A methionine on a loop of SsrA-binding protein from Alphaproteobacteria, together with a nearby leucine, gives this site a hydrophobic patch amid lysines and arginines. The binder is an 87-residue minibinder. All structures and outcomes here are computed predictions, not measurements.

Target sequence: MAAKKPSAFKIAAENRKARYNYEIGETFEAGLMLTGTEVKSLRTGKATIAESYASVDREGEVFLVNATIPEYLEANRFNHAPKRPRKLLLHGREIAKLSQGVERQGMTIVPLKIYFNDRGRAKIEIALARGKQLHDKRETEKKRDWNKEKGRLLRDKH

Starting binder: GFYEKAVEFLEGLKEESIKRENKHILEFVEHYLDLVKNGIIDNPKDLAEDFYEEIDYRESVYGKTENAKEMLRIPKERMEEFKKLFQ

Computed backbone of the complex, before any changes:
């Protein structure tokens, strides 16, 4: 691997449970159309995407749905609605792949992370993914139980 | 300076887009106007790069018809004129 980029790609939000909840397939990088107050709010690191997903509408546009970007408290007149849908910018061939995965393979489009690139633009990594079967959920629940025990130990350090 | 010229440019393009009923352009012009007014984009190079990148995305999605290609060509021309103000 070449030298790491110094930005650490300024991760603004991460879906840490994605690989627990889904089998992750092909990933895509998309632009994210944010208002100015959303950009400022994202830089504070309080956005949540774990319950969000992407949807392709009938015109072929892709939206991030159910992501929360908190209001930017220093804004005076104009602030965004925290859960408004946000358009994702992708090339047409990528949208075609996403549409095919959803429509023909029953997949879901899940966000993995939102980050800022070297030019300071918000980008989002999304993935075609499948929900885990009941059997796979039981194996994941065993791992979750172990993580719950570890989390209890870590809380003693607060 | 940049702010006044950028707002004037984007407001003018917004008016043109409304008059021509160009929905392809209106949405992203309003987007960039918001980013300039919030100080997210503060120089002509960044504005131009983001603007052209947005047009490229939209051409890849909508540019199959001659009408859509023409509607996306106009803002490209306006951006070229805008850039000349800072040379």
């Amino acid at each position: 691997m070449a030298a790491k980029k110094p930005s650490a790609f300024k991760i603004a939000a991460e879906n840490r449970k994605a690989r627990y909840n889904y089998e992750i397939g092909e990933t895509f990088e998309a632009g994210l159309m944010l208002t100015g107050t959303e950009v400022k709010s994202l830089r504070t690191g309080k956005a949540t995407i774990a319950e969000s997903y992407a949807s392709v509408d009938r015109e072929g546009e892709v939206f991030l749905v159910n992501a929360t970007i908190p209001e930017y408290l220093e804004a005076n007149r104009f602030n965004h609605a925290p859960k408004r849908p946000r358009k994702l910018l992708l090339h047409g061939r990528e949208i075609a792949k996403l549409s095919q995965g959803v429509e023909r393979q029953g997949m879901t489009i899940v966000p993995l992370k939102i980050y800022f690139n070297d030019r300071g633009r918000a980008k989002i990594e999304i993935a075609l993914a499948r929900g885990k079967q009941l059997h796979d959920k039981r194996e994941t629940e065993k791992k979750r139980d172990w993580n719950k025990e570890k989390g209890r130990l870590l809380r003693d350090k607060h | 300076g940049f702010y006044e010229k950028a707002v004037e440019f984007l407001e003018g393009l917004k008016e043109e887009s409304i008059k021509r009923e160009n929905k392809h352009i209106l949405e992203f012009v309003e987007h960039y106007l918001d980013l300039v007014k919030n100080g997210i984009i503060d120089n002509p190079k960044d504005l131009a790069e983001d603007f052209y990148e947005e047009i490229d995305y939209r051409e890849s999605v909508y540019g199959k018809t001659e009408n859509a290609k023409e509607m996306l060509r106009i803002p490209k021309e306006r951006m070229e004129e805008f850039k000349k103000l800072f040379q």

The binder's second helix lies along the target from that methionine, Met33, to Lys40. Its third helix meets target Leu89, His91, Arg119 and Arg121. Each mutant is made from and compared with the baseline, the best design so far.

## Mutant 1: D34Q+L35W

With D34Q+L35W applied, predicted binding is greatly reduced. In the baseline's second helix, Asp34 rests on target Thr35 and hydrogen-bonds to the Gly36 backbone, while binder Leu35 grazes the same stretch. The mutant cannot be placed reliably. Larger side chains may not fit so near the target's backbone.

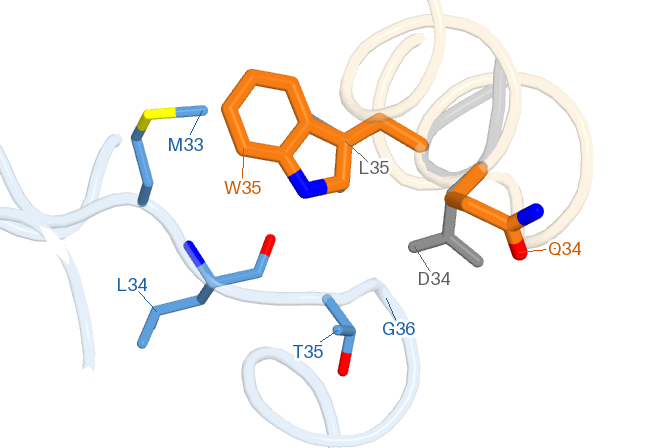
D34Q+L35W laid onto the baseline's pose near target Thr35 and Gly36, with old side chains gray, new ones orange and target residues blue. Throughout, dashed lines are the polar contacts of just the one model drawn; the text counts only contacts that most of the models share.

## Mutant 2: I40L+E49F

Predicted affinity for I40L+E49F is severely compromised. Binder loop residue 40 keeps target Val39 but trades Lys40 for Gly36. In the third helix, Phe49 lies against target Arg119 without glutamate's salt bridge, and binder Glu53 loses its bridge to that arginine too. Either substitution could be responsible.

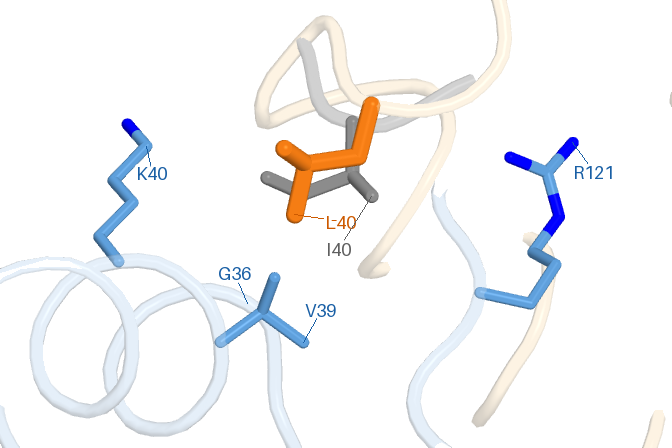
I40L beside target Gly36, Val39 and Lys40.

## Mutant 3: D34T+I41Y+D50W

The binder carrying D34T+I41Y+D50W is predicted to fall far short of the baseline. No dependable pose emerges. Binder Asp50 normally pairs with target Arg119 and Arg121, so losing its charge is a plausible cost. The changes at Asp34 and at loop residue Ile41, which skims target Arg121, may also contribute.

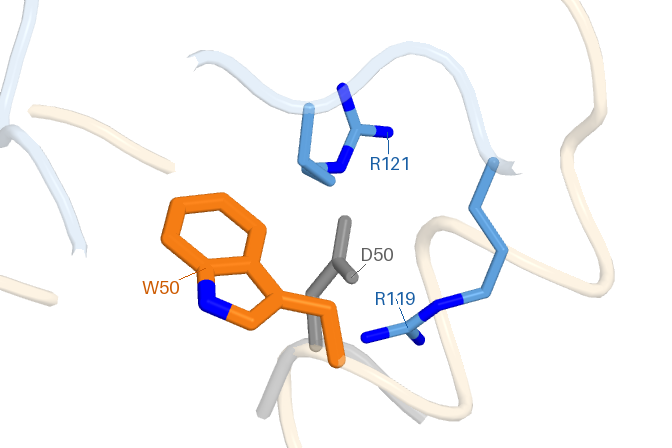
D50W laid onto the baseline's pose beside target Arg119 and Arg121.

## Mutant 4: H24R+H31W

The computed verdict on H24R+H31W is an improved binder. In the second helix, Trp31 keeps histidine's contact with target Met33 and its hydrogen bond to the Leu34 backbone, and also reaches Leu89. The larger ring probably covers the hydrophobic patch better, though it is not tested alone. Binder residue 24 has no stable contact before or after, and several third-helix contacts shift. Both substitutions are carried forward.

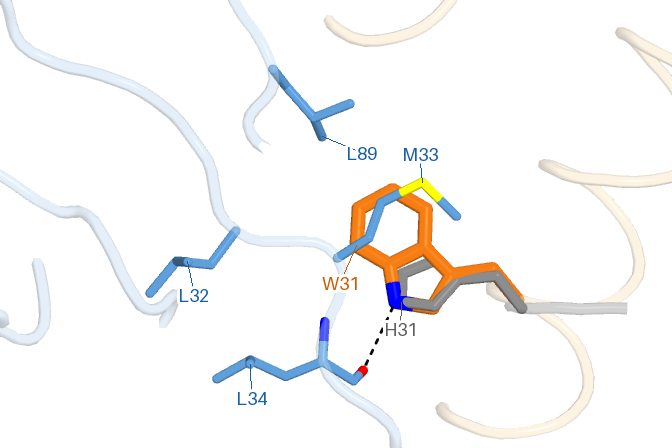
H31W beside target Met33, Leu34 and Leu89.

## Mutant 5: R58Y

With R58Y applied, binding is predicted to be enhanced. Third-helix Arg58 only brushes target Met33, and Tyr58 has no lasting contact, so direct contacts do not explain the gain. Elsewhere, binder Glu27 settles against target Lys87, and binder Asp34 against target Thr35. Shedding a positive charge near a basic surface may help. Tyr58 joins the baseline.

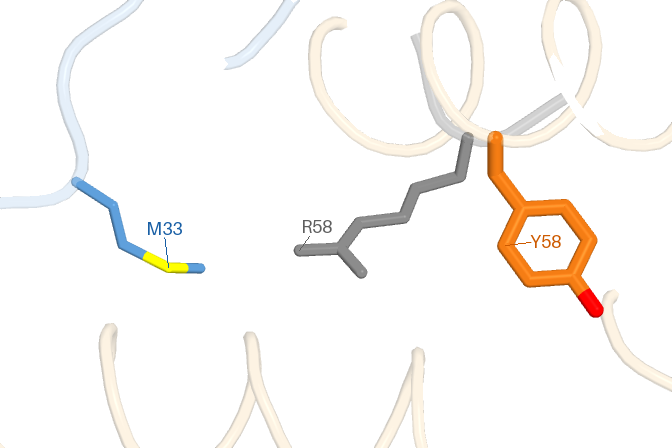
R58Y near target Met33.

## Mutant 6: L35I+D46A+Y57W

Expected affinity for L35I+D46A+Y57W drops sharply. In the baseline's third helix, Asp46 pairs with target Arg121, and Tyr57 lies across target Leu89, Leu90 and His91. The mutant alters both, along with binder Leu35, and lacks a trustworthy pose, leaving the cause unresolved.

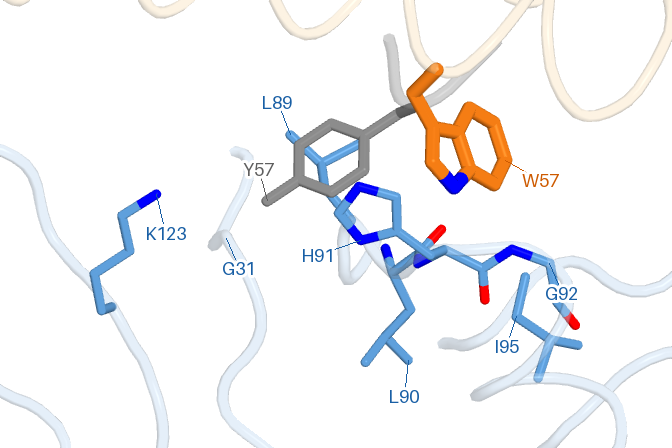
Y57W laid onto the baseline's pose near target Leu89, Leu90 and His91.

## Mutant 7: D46S+E49L+E54Y

Carrying D46S+E49L+E54Y, the binder outperforms the baseline in modelled binding. Ser46 gives up the salt bridge to target Arg121, and Leu49 the one to target Arg119, which it still leans on. Tyr54 packs against target Leu89, which glutamate hardly reached, and binder Asn38 gains a hydrogen bond to target Lys40. Better nonpolar packing may outweigh the lost charge pairs. All three substitutions are kept.

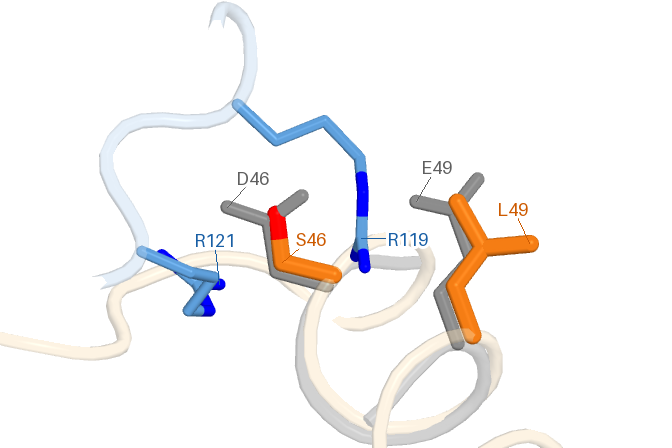
D46S+E49L beside target Arg119 and Arg121.

## Mutant 8: R24E

R24E is predicted to give a roughly equivalent binder. In the current baseline, Arg24 pairs with target Glu61 but sits near the like-charged Lys87. Glu24 holds neither contact, so the lost attraction and repulsion may cancel. Arg24 stays.

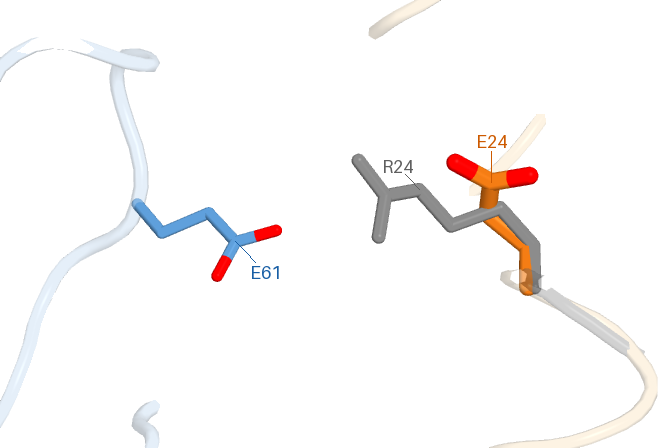
R24E near target Glu61.

## Mutant 9: W31L+Y32Q+S46D

With W31L+Y32Q+S46D applied, predicted binding is about maintained. Leu31 touches target Met33 and Thr35 but loses Leu89 and the Leu34 hydrogen bond, while Gln32 drops a faint contact with target Arg121. Asp46 bridges to target Arg119 and Arg121, possibly compensating. The baseline is unchanged.

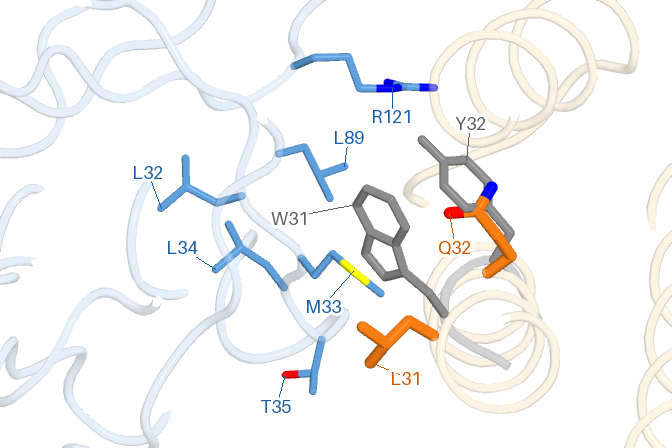
W31L+Y32Q near target Met33, Leu34, Leu89 and Arg121.

## Mutant 10: E27D+D50L

Computed affinity for E27D+D50L is heavily compromised. In the second helix, Asp27 keeps the charge but loses the salt bridge to target Lys87, presumably because it is too short. Leu50 still touches target Arg121 but cannot pair with it or Arg119. Both losses probably matter, in unknown proportion.

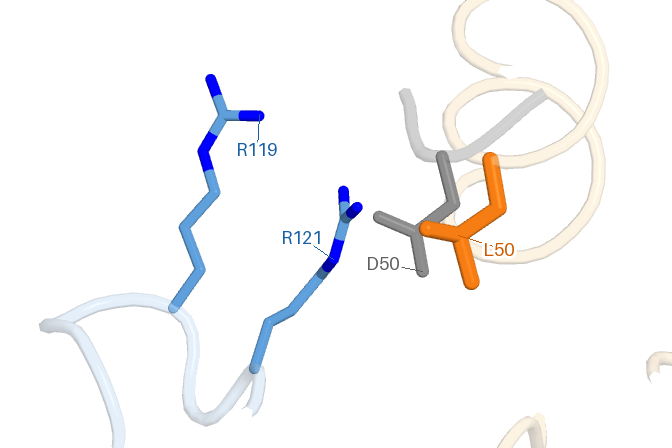
D50L beside target Arg119 and Arg121.

## Mutant 11: E27I+S60Q+Y62W

The binder with E27I+S60Q+Y62W is expected to underperform the baseline. Ile27 retains target Met33 but forfeits the Lys87 bridge. Late in the third helix, Gln60 stays on target His91 without serine's hydrogen bond to the Gly92 backbone, and Trp62 merely grazes target Glu61 and Lys87. The lost polar contacts may explain the decline.

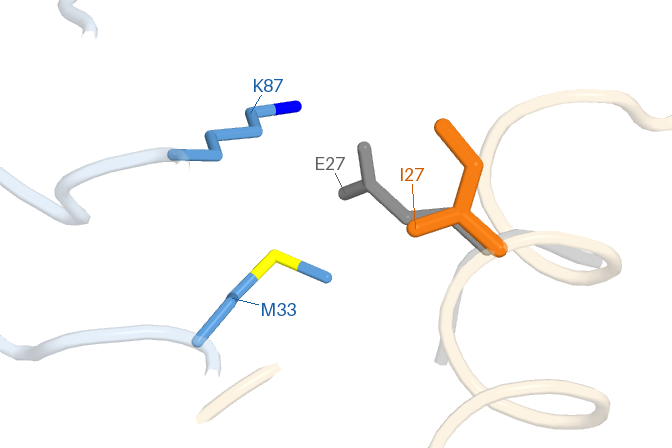
E27I beside target Met33 and Lys87.

## Mutant 12: N38Y+E53W

The predicted verdict on N38Y+E53W is an impaired binder. Tyr38, ending the second helix, rests on target Gly36 and Thr37 and loses the hydrogen bonding to Lys40. Trp53 exchanges salt bridges with target Arg119 and Lys123 for contact with Leu89, which binder Tyr54 loses. The new ring seems to displace existing packing.

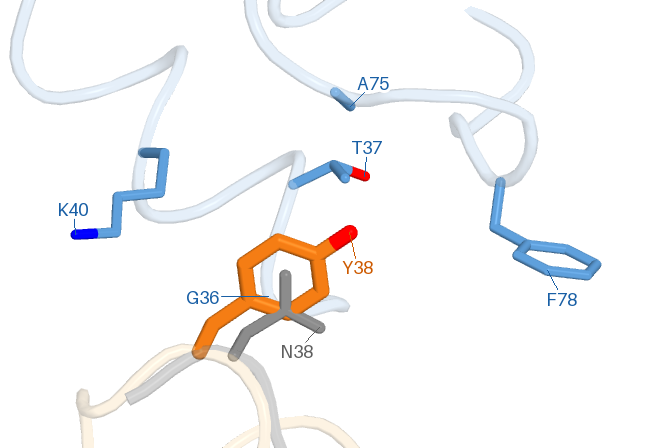
N38Y beside target Gly36, Thr37 and Lys40.

## Mutant 13: I40W+E53A+Y57W

With I40W+E53A+Y57W applied, modelled binding is much reduced. Trp40 adds contacts with target Gly36 and Arg43, but binder Asn38 stops hydrogen-bonding to target Lys40. Ala53 has none of glutamate's salt bridges, and Trp57 shifts from target His91 toward Lys87. The new contacts apparently cannot replace the old.

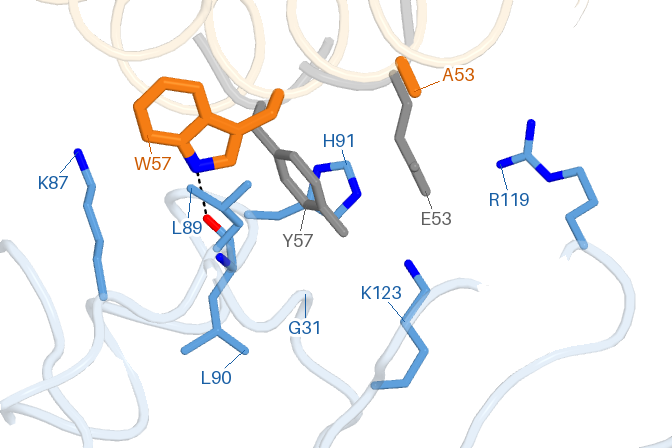
E53A+Y57W near target Lys87, Leu89, His91, Arg119 and Lys123.

## Mutant 14: N38A+S46E

Predicted affinity for N38A+S46E is essentially unaltered. Ala38 loses the side-chain hydrogen bond to target Lys40 but keeps the one from its own backbone. Glu46 pairs with target Arg119 and Arg121. These effects may be small or may offset each other, and neither substitution is kept.

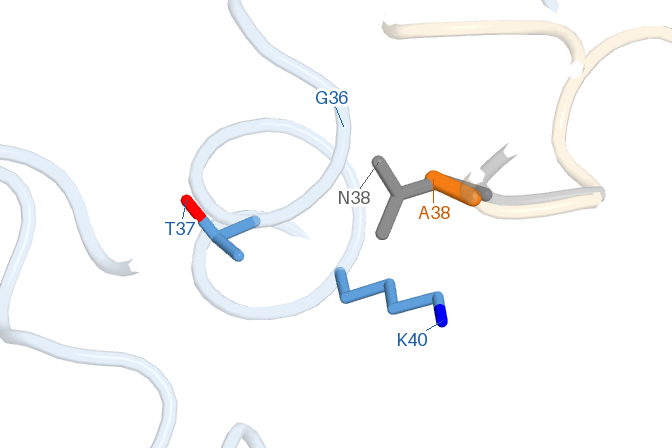
N38A beside target Gly36, Thr37 and Lys40.

## Mutant 15: E27R+L35F+D56Y

Carrying E27R+L35F+D56Y, the binder trails the baseline badly in predicted binding. Its placement is uncertain, so explanations are tentative. Arg27 would face the like charge of target Lys87, Phe35 could crowd the backbone near target Gly36, and Tyr56 replaces an aspartate that hydrogen-bonds to target His91.

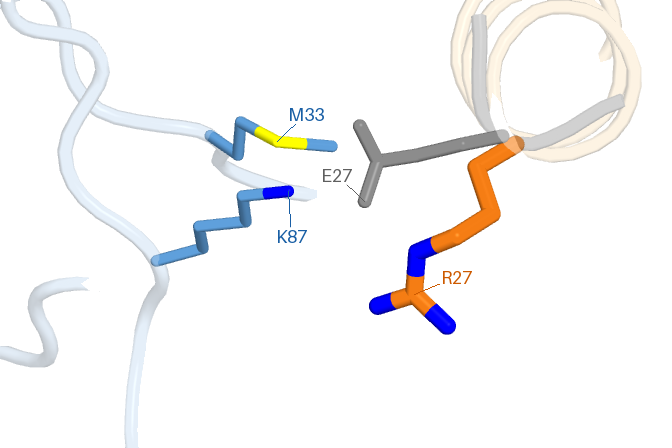
E27R laid onto the baseline's pose near target Met33 and Lys87.

## The resulting design

The best design is mutant 7, which carries H24R+H31W+D46S+E49L+E54Y+R58Y. It has a confidently modelled interface and is predicted to bind far better than the start.

Final sequence: GFYEKAVEFLEGLKEESIKRENKRILEFVEWYLDLVKNGIIDNPKSLALDFYEYIDYYESVYGKTENAKEMLRIPKERMEEFKKLFQ

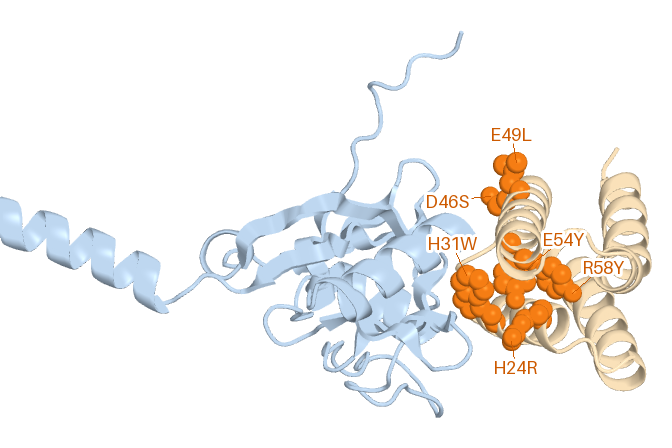
The final complex, with the target pale blue, the binder pale orange and side chains that differ from the start as orange spheres.

## What the target wants

The predictions favor aromatic side chains at binder positions 31, 54 and 57, covering target Met33, Leu89 and His91. Around these they favor acids: Glu27 for target Lys87, and Asp50 and Glu53 for the target's Arg119, Arg121 and Lys123 cluster. Compact Asp34 and Ser60 bond to the target's backbone, while Ile40 and a small residue at 38 hold target Lys40. Binder position 24 tolerates either charge, 46 accepts serine or an acid, 49 accepts leucine, and 58 does better with tyrosine than arginine.

The predictions disfavor removing the acids at 27, 50 and 53, replacing Asp34, Leu35 or Ile40, and enlarging residue 38 or Tyr57. Most of this evidence comes from combined substitutions, so individual roles remain inferences.